A valine ended the target's chain, closing a short strand that lay beside helices rich in arginine and alanine. The target was the transcription regulator BetR N-terminal domain-containing protein from Rothia, possibly just one domain of it, and the binder was an antibody Fv. All structures were computed, and every verdict on binding is a prediction from a modeled interface rather than a measurement.

Target sequence: MYFMNTGRSISVEVGMNVRAELARSGQTIAAAATALNMSAPAFRRRLKGQVPFNVAELKEIQRITGTPFSDLVKVTEKAIAV

Starting antibody: VH: QVQLQESGPGLVKPSETLSLTCTVSGGSISSSKAYWGWIRQPPGKGLEWIGSIYYSGTTYYNPSLKSRVTISVDTSKNQFSLKMNSMTAADTAVYYCAREGRLIYRGYIVLLPIGFDYWGQGTLVTVSS VL: QSALTQPPSVSGAPGQRVAISCTGSSANIGAGEYVHWYQQLPRTAPKLLIYGDSNRPSGVPDRFSGSQSGTSASLVITGLQPEDEADYFCQSTDDSLSANVFGTGTKVTVL

Residues are numbered sequentially along each chain, not by an antibody scheme. Each trial was built on the baseline, the best design up to that point. The starting antibody had no reliable placement on the target.

Trial 1 made heavy-chain R102->Q and L112->V, both in CDR-H3, and predicted binding improved. The antibody now had a defined pose, with Q102 hydrogen-bonded backbone to backbone with the target's V82, and V112 resting against the target's R19. Shedding a positive charge may have suited this arginine-rich surface, but neither change could be credited alone. Both entered the baseline.

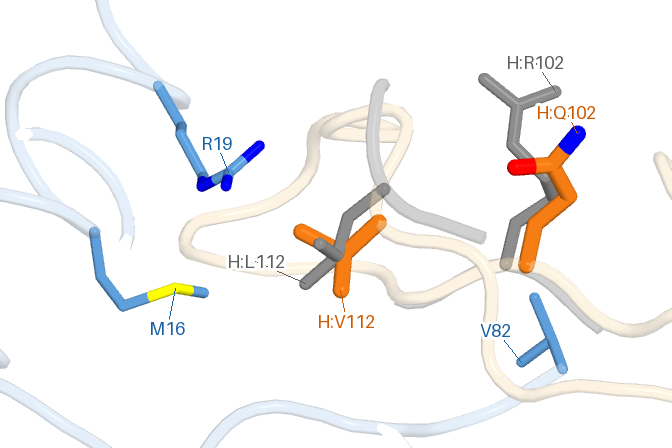
Heavy-chain R102->Q and L112->V near target M16, R19 and V82, with old side chains gray, new ones orange and target residues blue. These views use one predicted model apiece and draw its polar contacts as dashes; the discussion ignores those that don't recur across predictions.

Trial 2 modeled light-chain G32->D in CDR-L1 and N55->F in CDR-L2, and the pair appeared to impair binding. G32 had grazed the target's R44 and K48, and N55 its M4. The variant could not be placed reliably, and this trial could not say which change was responsible. Neither was kept.

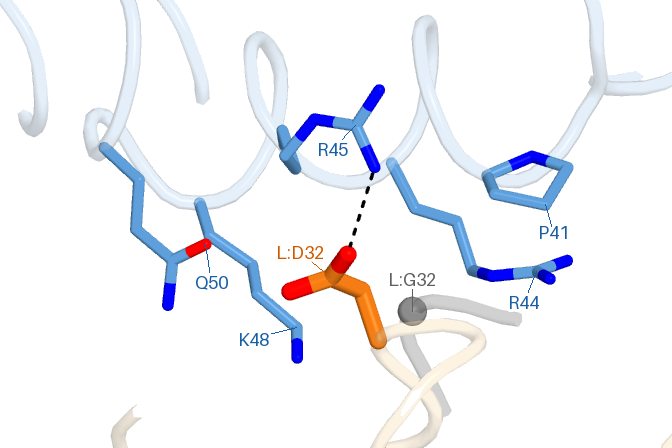
Light-chain G32->D beside target P41, R44, R45, K48 and Q50.

Given light-chain G32->D and Y34->F, the trial 3 variant was expected to fall far short of the baseline. Y34, also in CDR-L1, had hydrogen-bonded to the target's R19 and leaned on its K48. Phenylalanine lacks the hydroxyl for that bond, but the accompanying aspartate made the loss of a dependable pose hard to assign. The baseline stood.

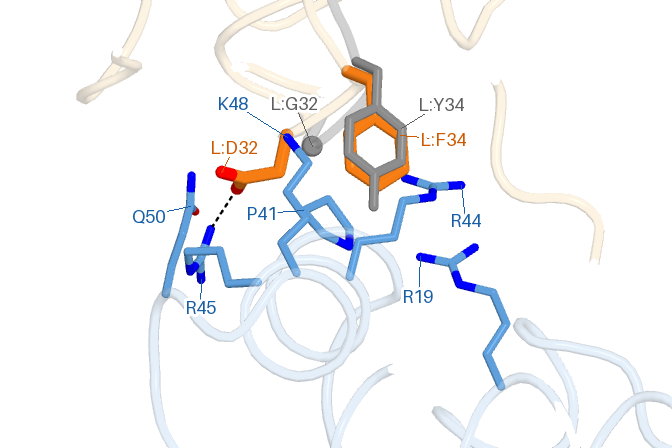
Light-chain G32->D and Y34->F among target R19, R44, R45 and K48.

Once light-chain G32->D was made alone in trial 4, the predicted interaction was undermined. An aspartate near the target's R44 and K48 might look complementary, yet it was enough to leave the pose uncertain. The loop probably needed glycine's small size or backbone freedom more than another charge, so G32 stayed.

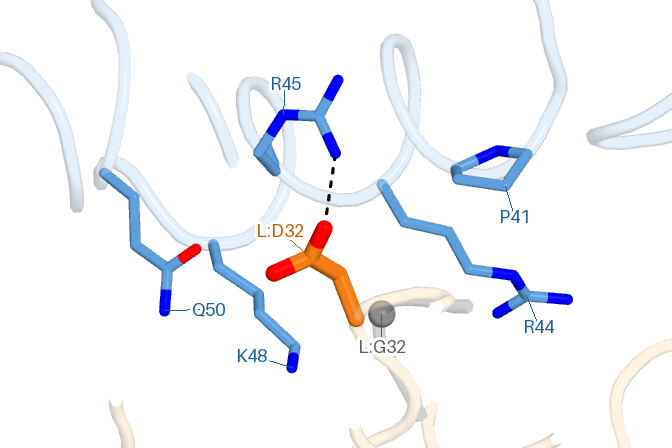
Light-chain G32->D with target R44, R45, K48 and Q50.

With heavy-chain I104->R and light-chain Y34->F in trial 5, affinity was predicted to rise. Like the isoleucine, R104 in CDR-H3 made a backbone hydrogen bond with the target's I80 and lay against its V82, a role that arginine's long aliphatic stem can fill. F34 gave up the hydrogen bond to the target's R19 but nestled against both R19 and K48. Heavy-chain I109 also came to touch the target's V82. The gain could not be divided between the changes, though the tyrosine hydroxyl was evidently dispensable here. Both were carried forward.

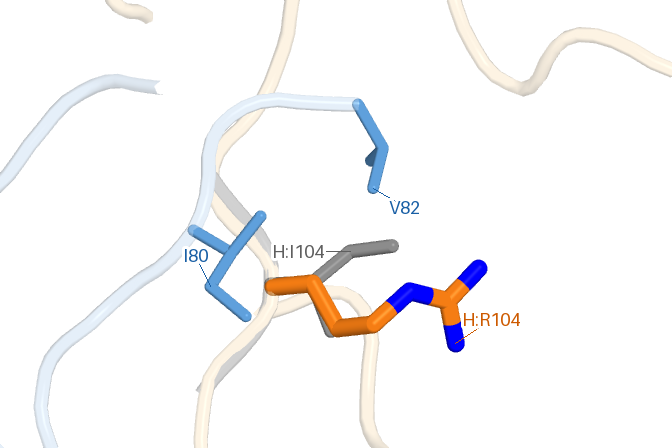
Heavy-chain I104->R beside target I80 and V82.

In trial 6, heavy-chain R106->H with light-chain G30->S seemed to hurt predicted binding badly. R106 in CDR-H3 had hydrogen-bonded to the target's N17 and D71 backbone while touching its A20, whereas G30 in CDR-L1 only brushed the target's P41 and R45. No trustworthy pose remained. Histidine's shorter reach was a plausible cause, though the serine could have contributed. Both were discarded.

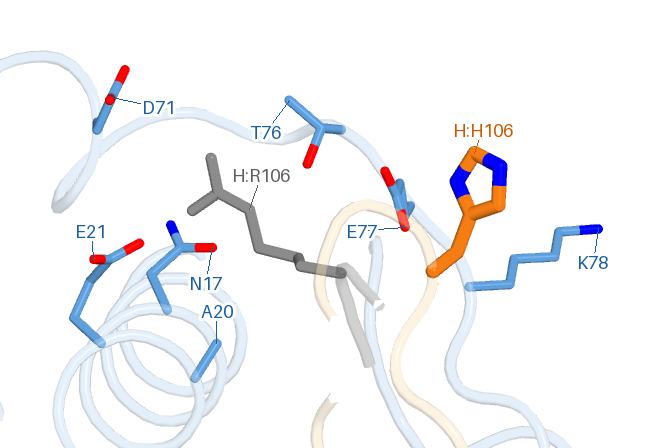
Heavy-chain R106->H, laid onto the earlier design's pose, near target N17, A20, E21, D71 and E77.

After light-chain F34->S in trial 7, computed binding was sharply reduced. The ring had lain against the target's R19 and K48, and without it the placement became unreliable. Tyrosine and phenylalanine had both supported a pose, suggesting that these long side chains needed a broad surface that serine could not offer. F34 was retained.

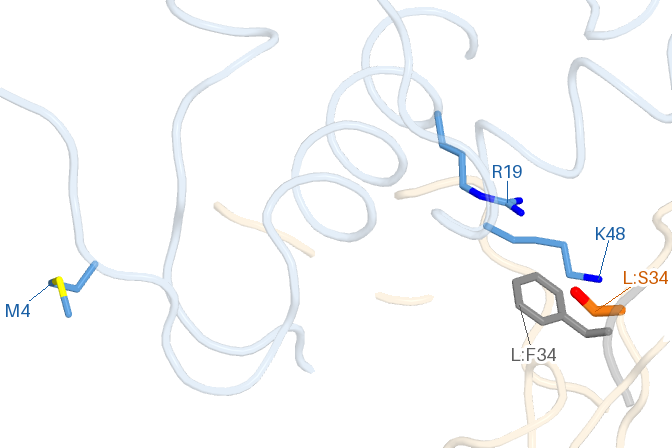
Light-chain F34->S with target M4, R19 and K48.

Trial 8 modeled heavy-chain G107->L, which appeared to impair binding severely. This CDR-H3 glycine had no persistent contact with the target, so lost contacts did not explain why the pose became uncertain. It may have allowed a bend in the loop that leucine disfavored. The glycine stayed.

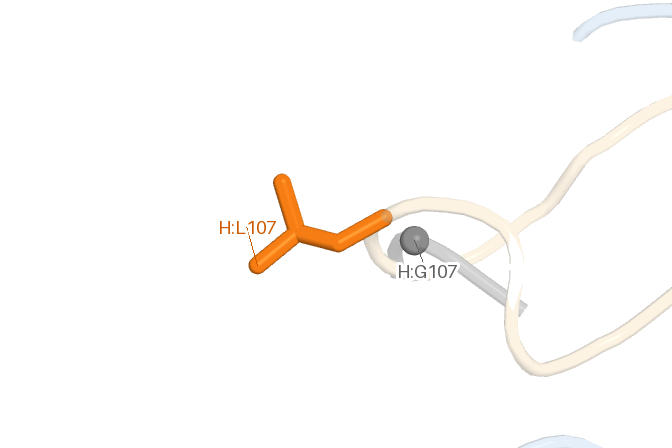
Heavy-chain G107->L, laid onto the earlier design's pose, with no target residue close enough to be drawn.

Given heavy-chain R106->Y, the trial 9 variant was expected to bind far more weakly than the baseline. The arginine's hydrogen bonds to the target's N17 and D71 backbone gave way to no dependable pose at all. With histidine and now tyrosine faring poorly, the position seemed to call for a long, flexible, positive donor, fitting the target's nearby E21 and E77. R106 was kept.

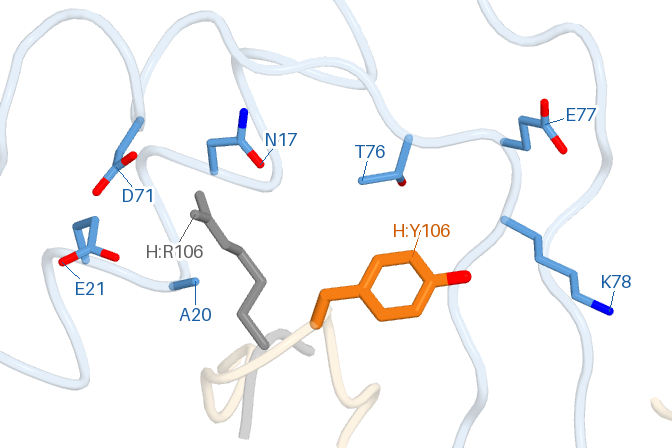
Heavy-chain R106->Y near target N17, A20, E21, D71 and E77.

Once heavy-chain Y105->R and L111->I were made in trial 10, the modeled interaction weakened. In CDR-H3, Y105 had hydrogen-bonded to the target's E13 and N17 and fitted among its M16, E77, K78 and A79, while L111 only skimmed its R19. The variant had no settled placement. Losing the well-connected ring was the likelier cause, but it was not isolated. Neither change was adopted.

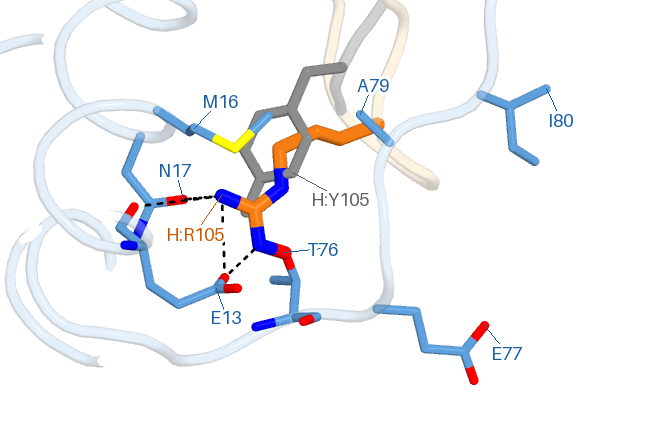
Heavy-chain Y105->R among target E13, M16, N17, E77 and A79.

With heavy-chain Q102->Y in trial 11, affinity was predicted to fall. Tyrosine kept the backbone hydrogen bond with the target's V82, and heavy-chain R99 even gained a bond to that residue's backbone. The contacts therefore did not account for the decline. Q102 remained.

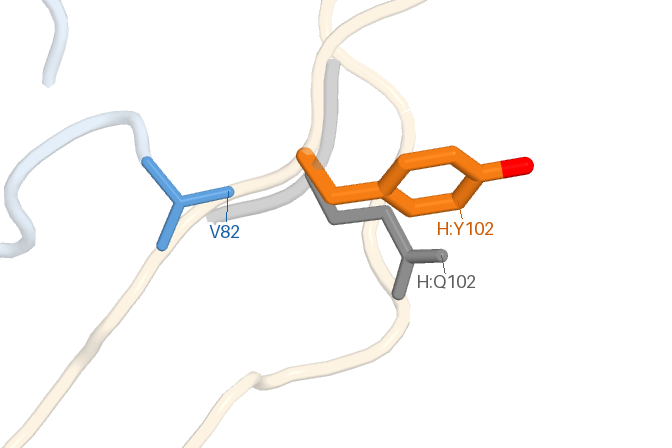
Heavy-chain Q102->Y beside target V82.

In trial 12, heavy-chain D117->Q seemed to help predicted binding greatly. The aspartate, at the base of CDR-H3, had no lasting target contact, and the glutamine only lightly met the target's A81 and V82, but the pose shifted. Heavy-chain R106 gained a hydrogen bond to the target's K74 backbone, the heavy-chain P113 backbone bonded to its R19, and heavy-chain Y118 settled against its V82. In exchange, heavy-chain L103 left the target's M4, and heavy-chain Y105 left its M16 and K78.

Because V82 ended the modeled target chain, removing a negative charge may have relieved repulsion from its terminal carboxylate. This variant became the baseline.

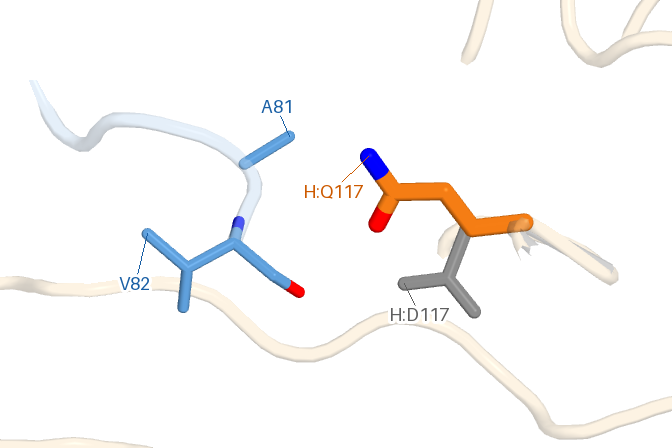
Heavy-chain D117->Q near target A81 and V82, with the old binder laid onto the new pose.

After heavy-chain V110->Q in trial 13, predicted binding was much reduced. The CDR-H3 valine had sat against the target's A20 and R24, and glutamine kept only A20. Heavy-chain P113 lost its bond to the target's R19, while heavy-chain Y105 traded the target's A20 for contact with M16 and a hydrogen bond to T76. A compact nonpolar side chain apparently seated the loop on this helix better than a longer polar one. V110 stayed.

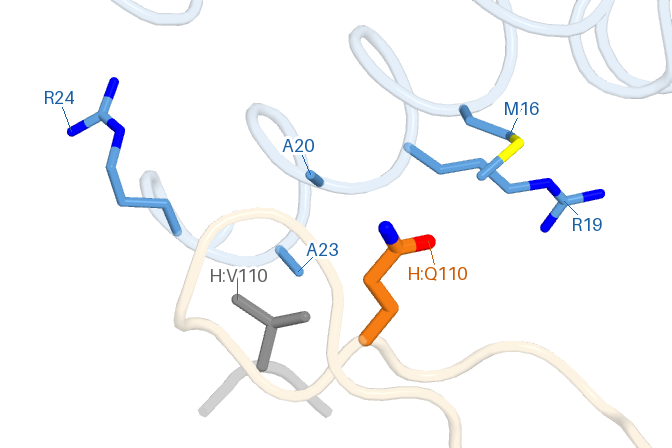
Heavy-chain V110->Q against target R19, A20, A23 and R24.

Trial 14 modeled heavy-chain Y105->F and light-chain D53->W, which together appeared to impair binding heavily. Y105 had been hydrogen-bonding to the target's N17 and E21 and also touching its A20 and A79. D53 in CDR-L2 had formed a salt bridge with the target's K48. Each change removed a polar anchor, so either or both could have cost the variant its reliable pose. Both were dropped.

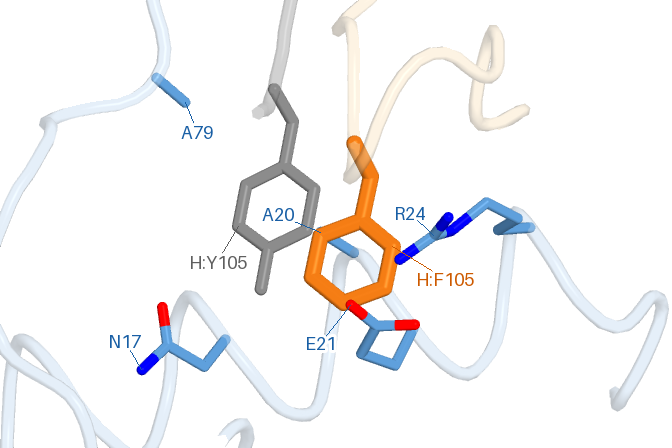
Heavy-chain Y105->F, laid onto the earlier design's pose, near target N17, A20, E21 and A79.

Given light-chain N55->F alone, the trial 15 variant was expected to surpass the baseline. The asparagine had no steady partner in this pose, whereas phenylalanine lay against the target's R8, V12 and M16, probably covering a largely nonpolar patch. Its poor showing in trial 2 had come in a different background and alongside light-chain G32->D, which was unfavorable by itself. F55 joined the baseline.

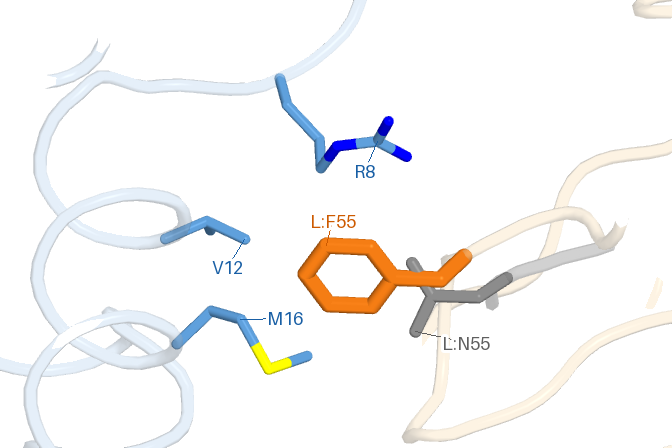
Light-chain N55->F against target R8, V12 and M16.

Once heavy-chain L103->F was made in trial 16, the predicted interaction was badly undermined. This CDR-H3 leucine had fitted among the target's M16, A79 and A81, and phenylalanine left no credible pose. The space between helix and strand was probably too tight for a rigid ring. L103 was kept.

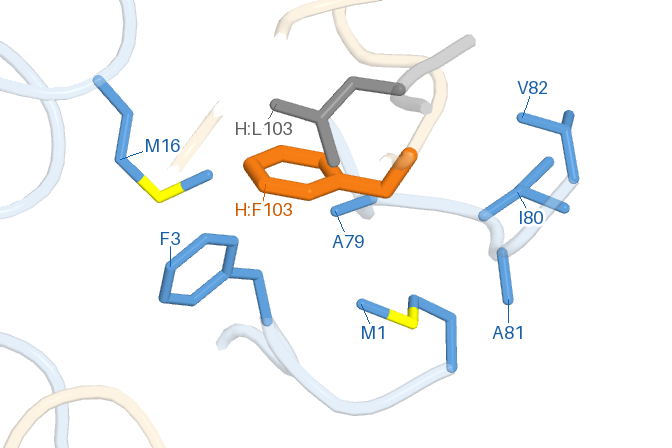
Heavy-chain L103->F among target M16, A79, A81 and V82.

The best design overall came from trial 15 and was predicted to bind far better than the start, with a confidently modeled interface. It carried heavy-chain R102->Q, I104->R, L112->V and D117->Q, and light-chain Y34->F and N55->F.

Final antibody: VH: QVQLQESGPGLVKPSETLSLTCTVSGGSISSSKAYWGWIRQPPGKGLEWIGSIYYSGTTYYNPSLKSRVTISVDTSKNQFSLKMNSMTAADTAVYYCAREGQLRYRGYIVLVPIGFQYWGQGTLVTVSS VL: QSALTQPPSVSGAPGQRVAISCTGSSANIGAGEFVHWYQQLPRTAPKLLIYGDSFRPSGVPDRFSGSQSGTSASLVITGLQPEDEADYFCQSTDDSLSANVFGTGTKVTVL

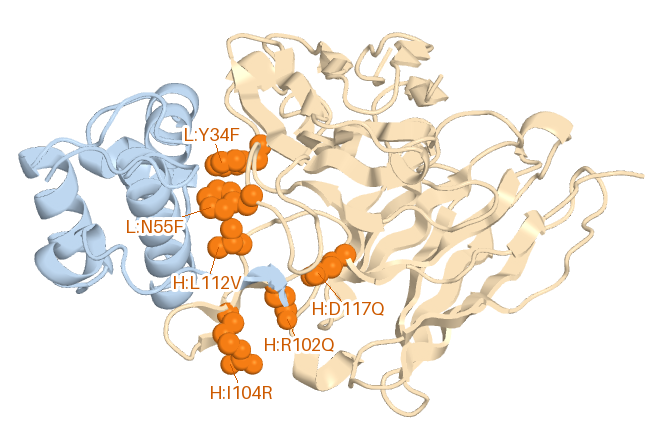
The whole final complex, with the target pale blue, the binder pale orange and side chains that differ from the start as orange spheres.

The predictions favored a CDR-H3 that paired with the target's terminal strand while covering the neighboring helix. Heavy-chain Q102 and R104 supplied backbone hydrogen bonds to the target's V82 and I80, with a leucine between them at 103 and neutral glutamine preferred to aspartate at 117. Heavy-chain Y105 offered a ring and a hydroxyl to the target's N17–E21 stretch, and heavy-chain R106 formed salt bridges with its E21 and E77. Compact valines at heavy-chain 110 and 112 covered the target's A20, R24 and R19.

On the light chain, the models favored aromatic rings at 34, against the target's R19, L47 and K48, and at 55, against its R8, V12 and M16. Light-chain E33 and D95 paired with the target's R44, and light-chain D53 with its K48, though these salt bridges were never tested singly. The predictions argued against replacing the glycines at light-chain 32 and heavy-chain 107, putting rings at heavy-chain 102, 103 or 106, shrinking light-chain 34 to serine, or placing a longer polar side chain at heavy-chain 110.